Designing an antibody Fv against ferrous iron transport protein A

The target was ferrous iron transport protein A from Eubacteriales, a small protein associated with bacterial iron uptake. Its binding site covered the N-terminal segment and neighbouring strands.

Target sequence: MKGIYIPLNRVKTGQTCIVQELNATGPERRRMLDLGFIKDTEVKVMRRSPLGDPTAYFIRNTIIALRKEEASKILVKVNS

Starting Fv: VH: EVQLQESGAELMKPGASVKISCKATGYTFTSYNIEWIKQRPGHSLEWIGEIRPKTGKTYYNEKVKGKVTFTADASSNTAYMQLSSLTSEDSAVYYCARELSVMDYWGQGTTLTVSS VL: DIELTQSPATLSVTPGDSVSLSCRASQSEVDVPHWYQQKSHESPRLLIKYTDERESGIPSRFSGSGSGTDFTLSINSVETEDFGVYFCQQSGPNTTTFGGGTKLDIK

A model of the two together, with the target as the first chain:
């Protein structure tokens, strides 16, 4: 099964996905890797703020808030 | 500048094999997948499959199982598609496209003509 | 696997007309369609990604919309350079699927 790849910001609230690739560079890439956005890591989309951005993500037993621009650089595979 | 350069047109006889190349420049080759797409004259685009150069994994449309083989050479930034046991149904233009979630850059196409 | 049905198959228009091209998916998926333009004797070109995001360099007369299984590419005030075939595309878990295409022809 090859899977479906989409940017993290397009995964619906409540769904779970697996990190496949990180399309960030430089210090931003380093930071995302340090936060745990590493290939094969599970992420759950928790909820959006009342203004629609940022979104809270559950990764490695912690909650990380990412803005749409940041999340769009994280490509994930969604299991059906 | 991102560019995918495909090999030149091929004229082949039935039963032969052919290998089409797709040379990538202007980006990190192993960071993107390579999709292969077939288009017969007057027909739509047909997905053949995908190779993931980072891992070497391949995925094929079930309709082409046993006919097509993908390889990739990271040292030359080149993906390959081999077609075997050619028939007239294989006459088409073959495209490569780079893909990470969407096919944003396409090769110029390789025309394959299989004629007796 | 997803089937994508594009309609109409051919659309004949005069430059300056505005048009809408339909793409229907046989089922809803977490991914959404993308749109490509193919002019005569050229390779496909990405126009719209993720249903409604215009690719860099694509004129603003092109726009995309839709949700669920019904998707639309709109071209406001067609120009002569816009004639060609338009394809929608969507990935499923095992395969990638293209629609049959809509040919935009000069009337």
């Amino acid at each position: 099964m090859k899977g479906i790849y989409i940017p993290l910001n397009r995964v619906k609230t409540g769904q779970t996905c697996i990190v496949q690739e990180l399309n960030a560079t430089g210090p931003e890439r380093r930071r995302m890797l340090d936060l745990g956005f590493i290939k094969d890591t599970e992420v759950k989309v928790m909820r959006r703020s009342p203004l629609g951005d940022p979104t809270a993500y559950f990764i490695r037993n912690t909650i990380i808030a990412l803005r749409k621009e940041e999340a769009s650089k994280i490509l994930v595979k969604v299991n059906s | 500048e991102v560019q995918l350069q495909e090999s030149g047109a091929e004229l082949m006889k039935p039963g032969a094999s052919v290998k089409i190349s797709c040379k990538a420049t202007g980006y990190t080759f192993t960071s993107y997948n390579i999709e292969w797409i077939k288009q017969r004259p007057g027909h739509s685009l047909e997905w053949i499959g995908e190779i993931r150069p980072k891992t070497g994994k391949t995925y094929y449309n079930e309709k082409v199982k046993g006919k097509v083989t993908f390889t990739a050479d990271a040292s030359s930034n080149t993906a390959y598609m081999q077609l075997s046991s050619l028939t007239s149904e294989d006459s088409a233009v073959y495209y490569c496209a780079r893909e990470l979630s969407v096919m944003d850059y396409w090769g110029q196409g390789t025309t394959l003509t299989v004629s007796s | 696997d997803i089937e994508l049905t594009q309609s109409p198959a051919t659309l004949s228009v005069t430059p300056g007309d505005s048009v809408s091209l339909s793409c229907r998916a046989s089922q809803s998926e977490v991914d959404v369609p993308h749109w490509y333009q193919q002019k005569s004797h050229e390779s496909p070109r990405l126009l719209i990604k993720y249903t409604d995001e215009r690719e860099s360099g694509i004129p603003s007369r092109f726009s995309g919309s839709g949700s669920g299984t019904d998707f639309t590419l709109s071209i406001n005030s067609v120009e002569t350079e816009d004639f060609g075939v338009y394809f929608c595309q969507q990935s499923g878990p095992n395969t990638t699927t293209f629609g049959g295409g809509t040919k935009l022809d000069i009337k």

All structures and binding outcomes here were predicted by computer, not measured. Numbering is sequential along each chain.

In the starting model, target K2 formed a salt bridge with heavy-chain E50 and lay against heavy-chain W47 and Y59. Heavy-chain CDR loops also reached target Y5, E21 and L75, while the light chain followed the target from M1 to R10. Each variant was built on and compared with the working design, the best found so far.

1. Heavy-chain S101→V, in CDR-H3, was predicted to bind far worse. Serine had hydrogen-bonded to the backbone of target Y5 and rested against target L75. Valine lacks the hydroxyl and adds a branch, either of which may have mattered, but the variant could not be placed reliably on the target. Serine stayed.

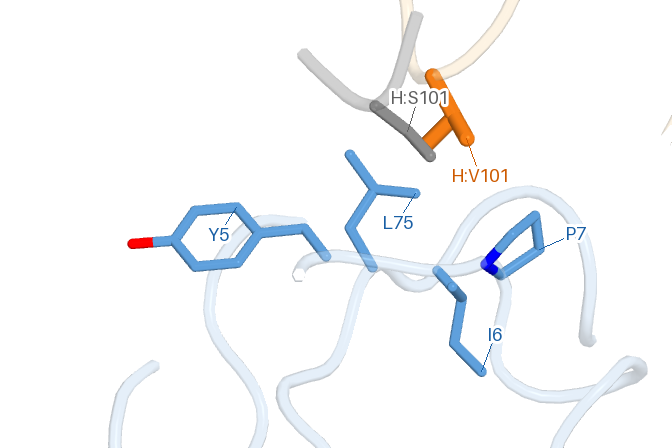
Heavy-chain S101→V with target Y5, I6, P7 and L75, showing the old side chain in gray, the new in orange and target residues in blue. Only one of the repeated predictions is pictured each time, with dashes for its possible hydrogen bonds; the text goes by what most predictions agree on, which may be fewer bonds.

2. With light-chain N94→A, in CDR-L3, the modelled interface deteriorated. Both side chains only grazed target M1 and K2. Elsewhere, heavy-chain E50 lost its salt bridge to K2, although that did not establish the cause. The mutation was dropped.

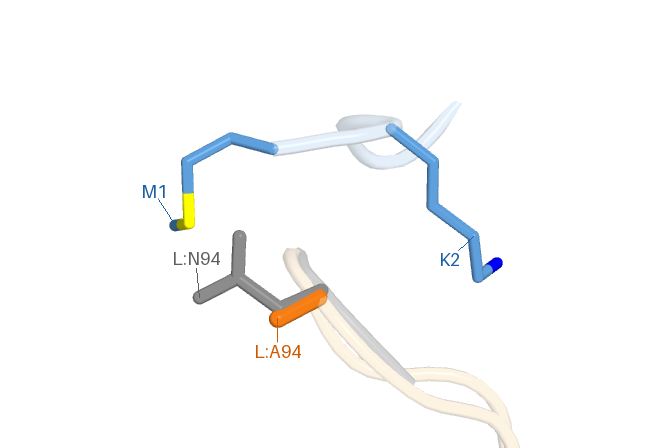
Light-chain N94→A beside target M1 and K2, with the old binder superimposed on the new pose.

3. Light-chain P93→G, also in CDR-L3, was expected to hurt binding greatly. Proline had contacted target M1 and I4, while its backbone hydrogen-bonded to that of target K2 and G3. The variant gave no trustworthy complex. Glycine probably both removed packing surface and loosened the loop, and proline was retained.

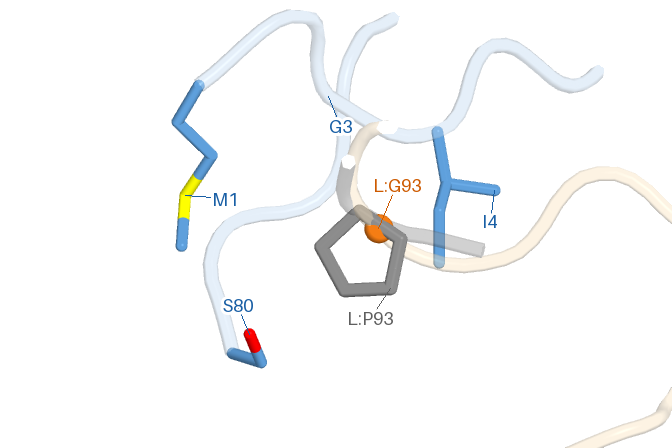
Light-chain P93→G superimposed on the earlier pose, with target M1, G3, I4 and S80.

4. Light-chain N94→T left predicted binding about the same and was not kept. Threonine remained marginal to target M1 and K2. The heavy-chain E50 bridge again disappeared, but K2 gained hydrogen bonds from light-chain T96 and the light-chain G92 backbone. Losing that bridge therefore did not always carry a net cost.

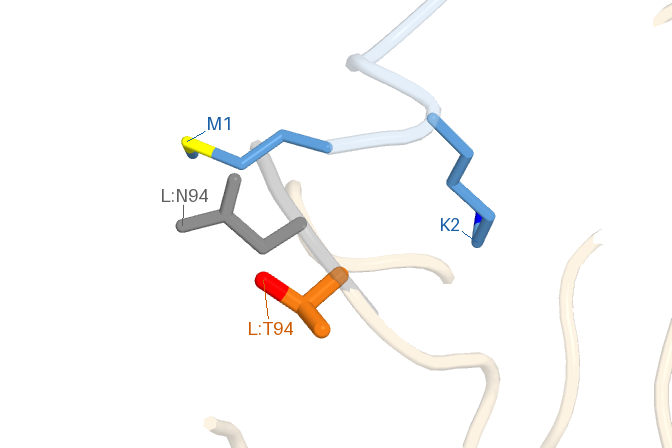
Light-chain N94→T with target M1 and K2.

5. Heavy-chain S31→R, in CDR-H1, improved the modelled interface. Serine had scarcely reached target E21, whereas the longer arginine lay against it. Extra contact with an acidic residue plausibly outweighed the approach to positively charged target R29. The mutation entered the working design.

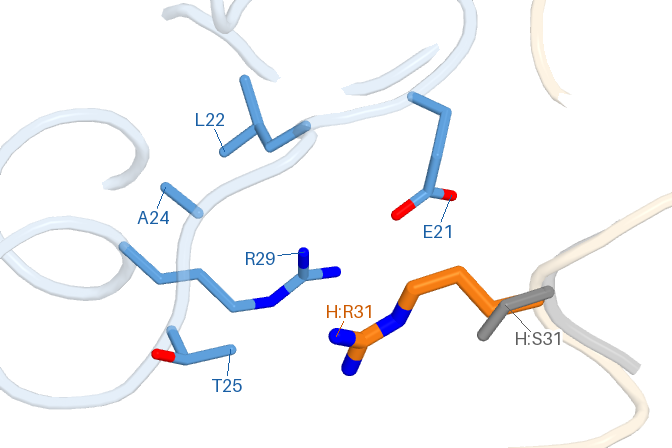
Heavy-chain S31→R with target E21, L22, A24, T25 and R29.

6. Adding heavy-chain N33→F, in the same loop, was expected to help. Asparagine had made no persistent contact, while phenylalanine settled against target Y5, a natural partner for an aromatic ring. Heavy-chain R52 also lost a potentially repulsive approach to target K2. These changes apparently outweighed losing the salt bridge from heavy-chain K54 to target E21 and the contact of heavy-chain L100 with target N23. Phenylalanine was carried forward.

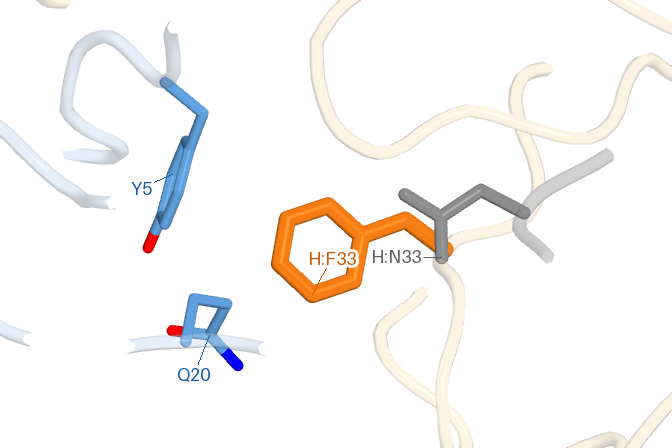
Heavy-chain N33→F with target Y5 and Q20.

7. The variant carrying light-chain S91→P, in CDR-L3, was predicted to bind better and became the working design. Serine had only brushed target K2 and I4, but proline fitted against the nonpolar I4. Light-chain D31 gained a salt bridge to target K12, and light-chain V32 met target I6. Meanwhile, heavy-chain R31 and L100 stopped packing against target E21, and R31 was no longer close to target R29. Such scattered changes suggested that the Fv had shifted its seating.

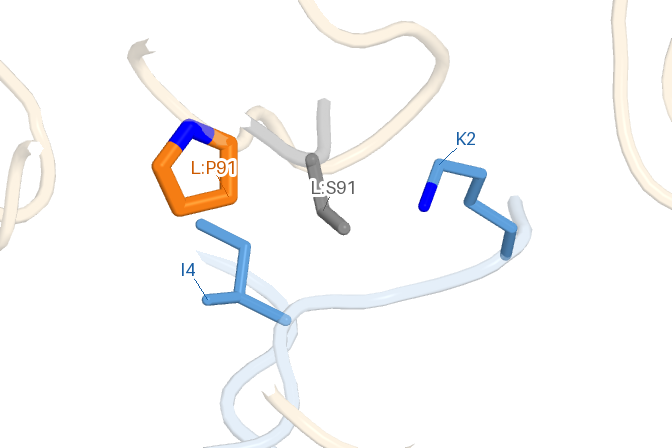
Light-chain S91→P with target K2 and I4.

8. Light-chain D31→E, in CDR-L1, made little difference to predicted binding. Both acids formed a salt bridge with target K12, and glutamate added some packing against it. The shorter side chain apparently reached well enough, and it stayed.

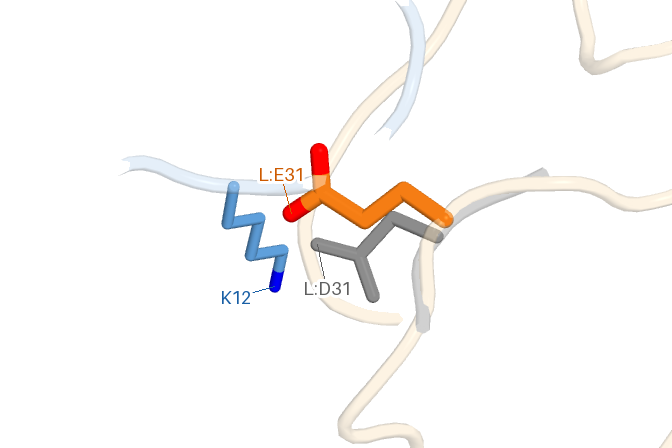
Light-chain D31→E with target K12.

9. After heavy-chain Y59→W, in CDR-H2, the modelled interface deteriorated sharply. Either ring lay against target K2, but heavy-chain R52 lost its hydrogen bonds to the K2 backbone and target Y5. There were gains: heavy-chain E50 packed against K2, heavy-chain E99 formed a salt bridge to it, heavy-chain L100 met Y5, and R52 left the like charge of target K77. The bulkier ring may have disrupted hydrogen bonds worth more than all of these. Tyrosine was retained.

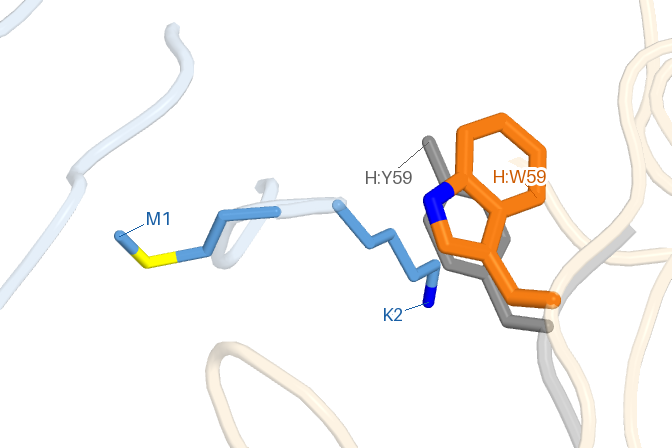
Heavy-chain Y59→W with target M1 and K2.

10. Light-chain T95→D, in CDR-L3, was expected neither to help nor to hurt. Like threonine, aspartate hardly touched target K2, and the opposite charges formed no salt bridge. Heavy-chain Y59 gained contact with target M1, while light-chain P91 lost contact with target I4. The mutation was set aside.

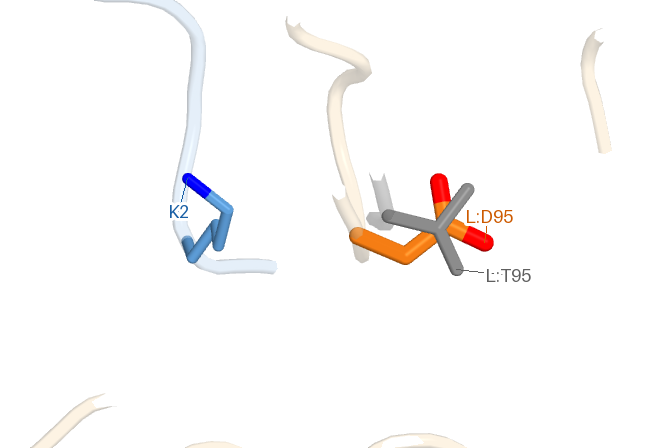
Light-chain T95→D with target K2.

11. Light-chain Y50→R, in CDR-L2, was predicted to bind much worse and was discarded. Tyrosine had rested against target P7 and R10, with a backbone hydrogen bond to R10. No dependable arrangement emerged for the variant. Losing the ring's packing was a likely cause, perhaps compounded by placing a positive charge beside R10.

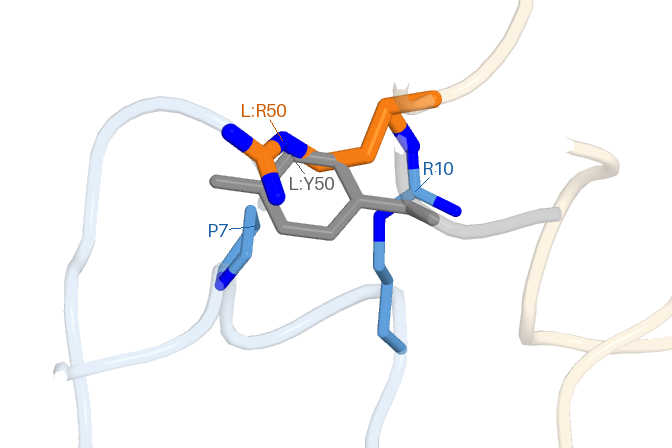
Light-chain Y50→R with target P7 and R10.

12. With light-chain E29→F, in CDR-L1, predicted binding held steady. Glutamate had skimmed target K12, Q15 and S80, whereas phenylalanine packed against target I4, V78 and S80. Light-chain V30 also gained contact with target I6. However, heavy-chain R52 lost its hydrogen bond to target Y5, and light-chain P93 lost its packing against I4. Gains and losses may have cancelled, and glutamate stayed.

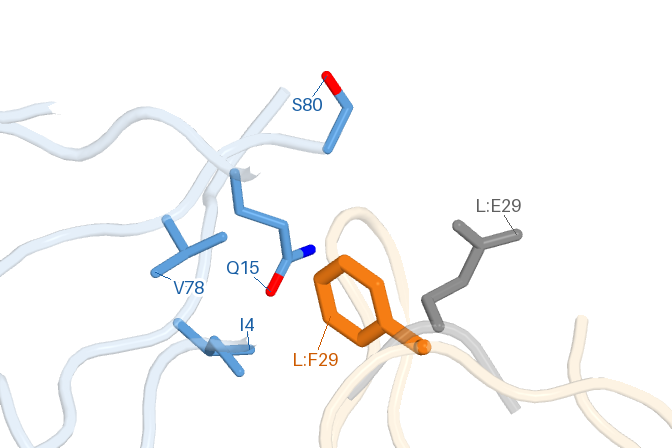
Light-chain E29→F with target I4, Q15, V78 and S80.

13. Light-chain G92→Y, in CDR-L3, left the modelled interface about as good as before. Glycine had lightly touched target K2, G3 and I4, and even the large tyrosine only grazed the latter two. New contacts with target M1 from heavy-chain Y59 and light-chain N94 brought no evident benefit. The variant was not adopted.

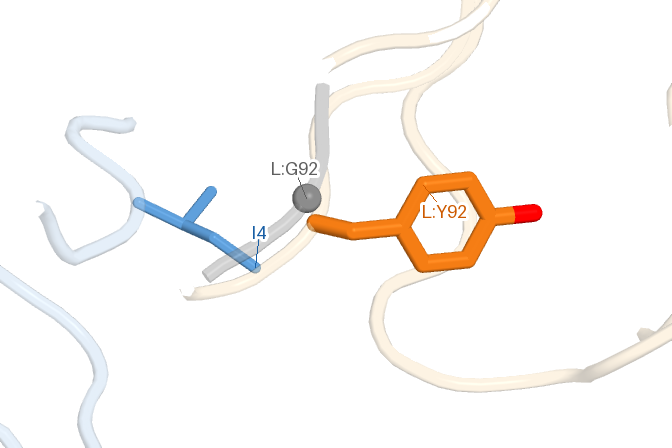
Light-chain G92→Y with target I4.

14. Light-chain Y50→D was expected to hurt binding severely. Aspartate might seem a good match for target R10, yet the variant yielded no reliable complex. Since both charges fared badly here, the simplest inference was that the ring's fit against target P7 and R10 mattered most. Tyrosine remained.

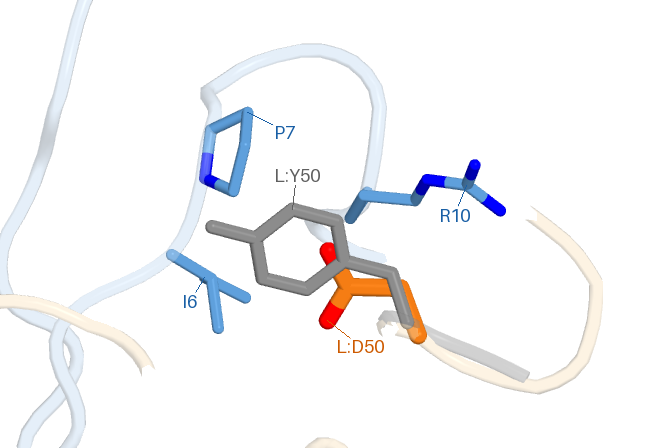
Light-chain Y50→D superimposed on the earlier pose, with target I6, P7 and R10.

15. With heavy-chain L100→R, in CDR-H3, the modelled interface improved. Leucine had lain against target L75; arginine preserved that contact and added a salt bridge to target E21. Its hydrocarbon stem and charged tip seemed to suit this pairing of nonpolar and acidic neighbours. The mutation joined the working design.

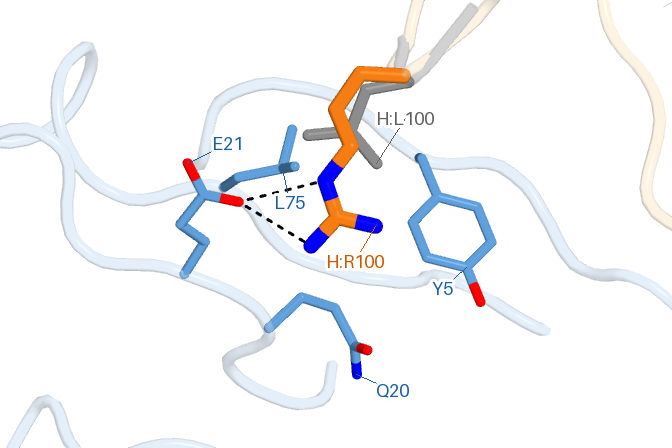
Heavy-chain L100→R with target Y5, Q20, E21 and L75.

16. Light-chain N94→D was predicted to bind about equally well and was not kept. Contact with target M1 and K2 stayed slight. Heavy-chain R52 gained packing against K2, while heavy-chain E50 lost its bridge. Alanine, threonine and aspartate had all lost that bridge, so it could not alone explain why only alanine did worse. The new K2 contacts in the other two variants may have compensated.

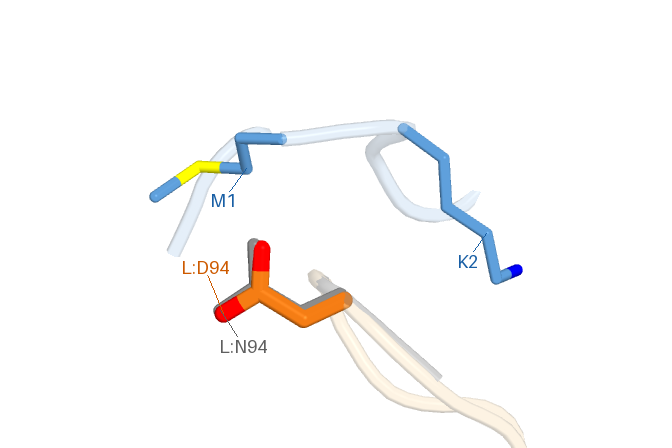
Light-chain N94→D with target M1 and K2.

The best design combined heavy-chain S31→R + N33→F + L100→R with light-chain S91→P. It was predicted to bind far better than the starting Fv, and its interface was modelled with confidence.

Final Fv: VH: EVQLQESGAELMKPGASVKISCKATGYTFTRYFIEWIKQRPGHSLEWIGEIRPKTGKTYYNEKVKGKVTFTADASSNTAYMQLSSLTSEDSAVYYCARERSVMDYWGQGTTLTVSS VL: DIELTQSPATLSVTPGDSVSLSCRASQSEVDVPHWYQQKSHESPRLLIKYTDERESGIPSRFSGSGSGTDFTLSINSVETEDFGVYFCQQPGPNTTTFGGGTKLDIK

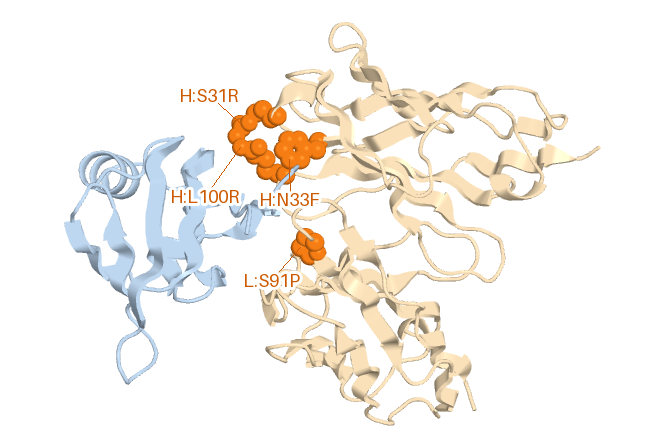
The whole final complex, with the target in pale blue, the binder in pale orange and the mutated side chains as orange spheres.

On the heavy chain, the predictions favored an aromatic ring at position 33 against target Y5 and long, positive side chains at 31 and 100. Both arginines formed salt bridges with target E21 in the final model, and R100 also covered target L75. Small, polar serine was preferred to valine at 101. Around target K2, the favored arrangement retained heavy-chain W47, E50 and Y59, with R52 hydrogen-bonding to the K2 backbone and to Y5.

On the light chain, the predictions favored prolines at 91 and 93 against target I4, and tyrosine at 50 against target P7 and R10. Acidic residues met the nearby positive charges: light-chain D31 paired with target K12, and light-chain D52 and E53 with R10.

The models argued against a charged replacement for light-chain Y50, glycine at light-chain 93, alanine at light-chain 94, and the extra bulk of tryptophan at heavy-chain 59 or valine at heavy-chain 101. Adding rings at light-chain 29 or 92, or acids at light-chain 94 or 95, offered no predicted advantage.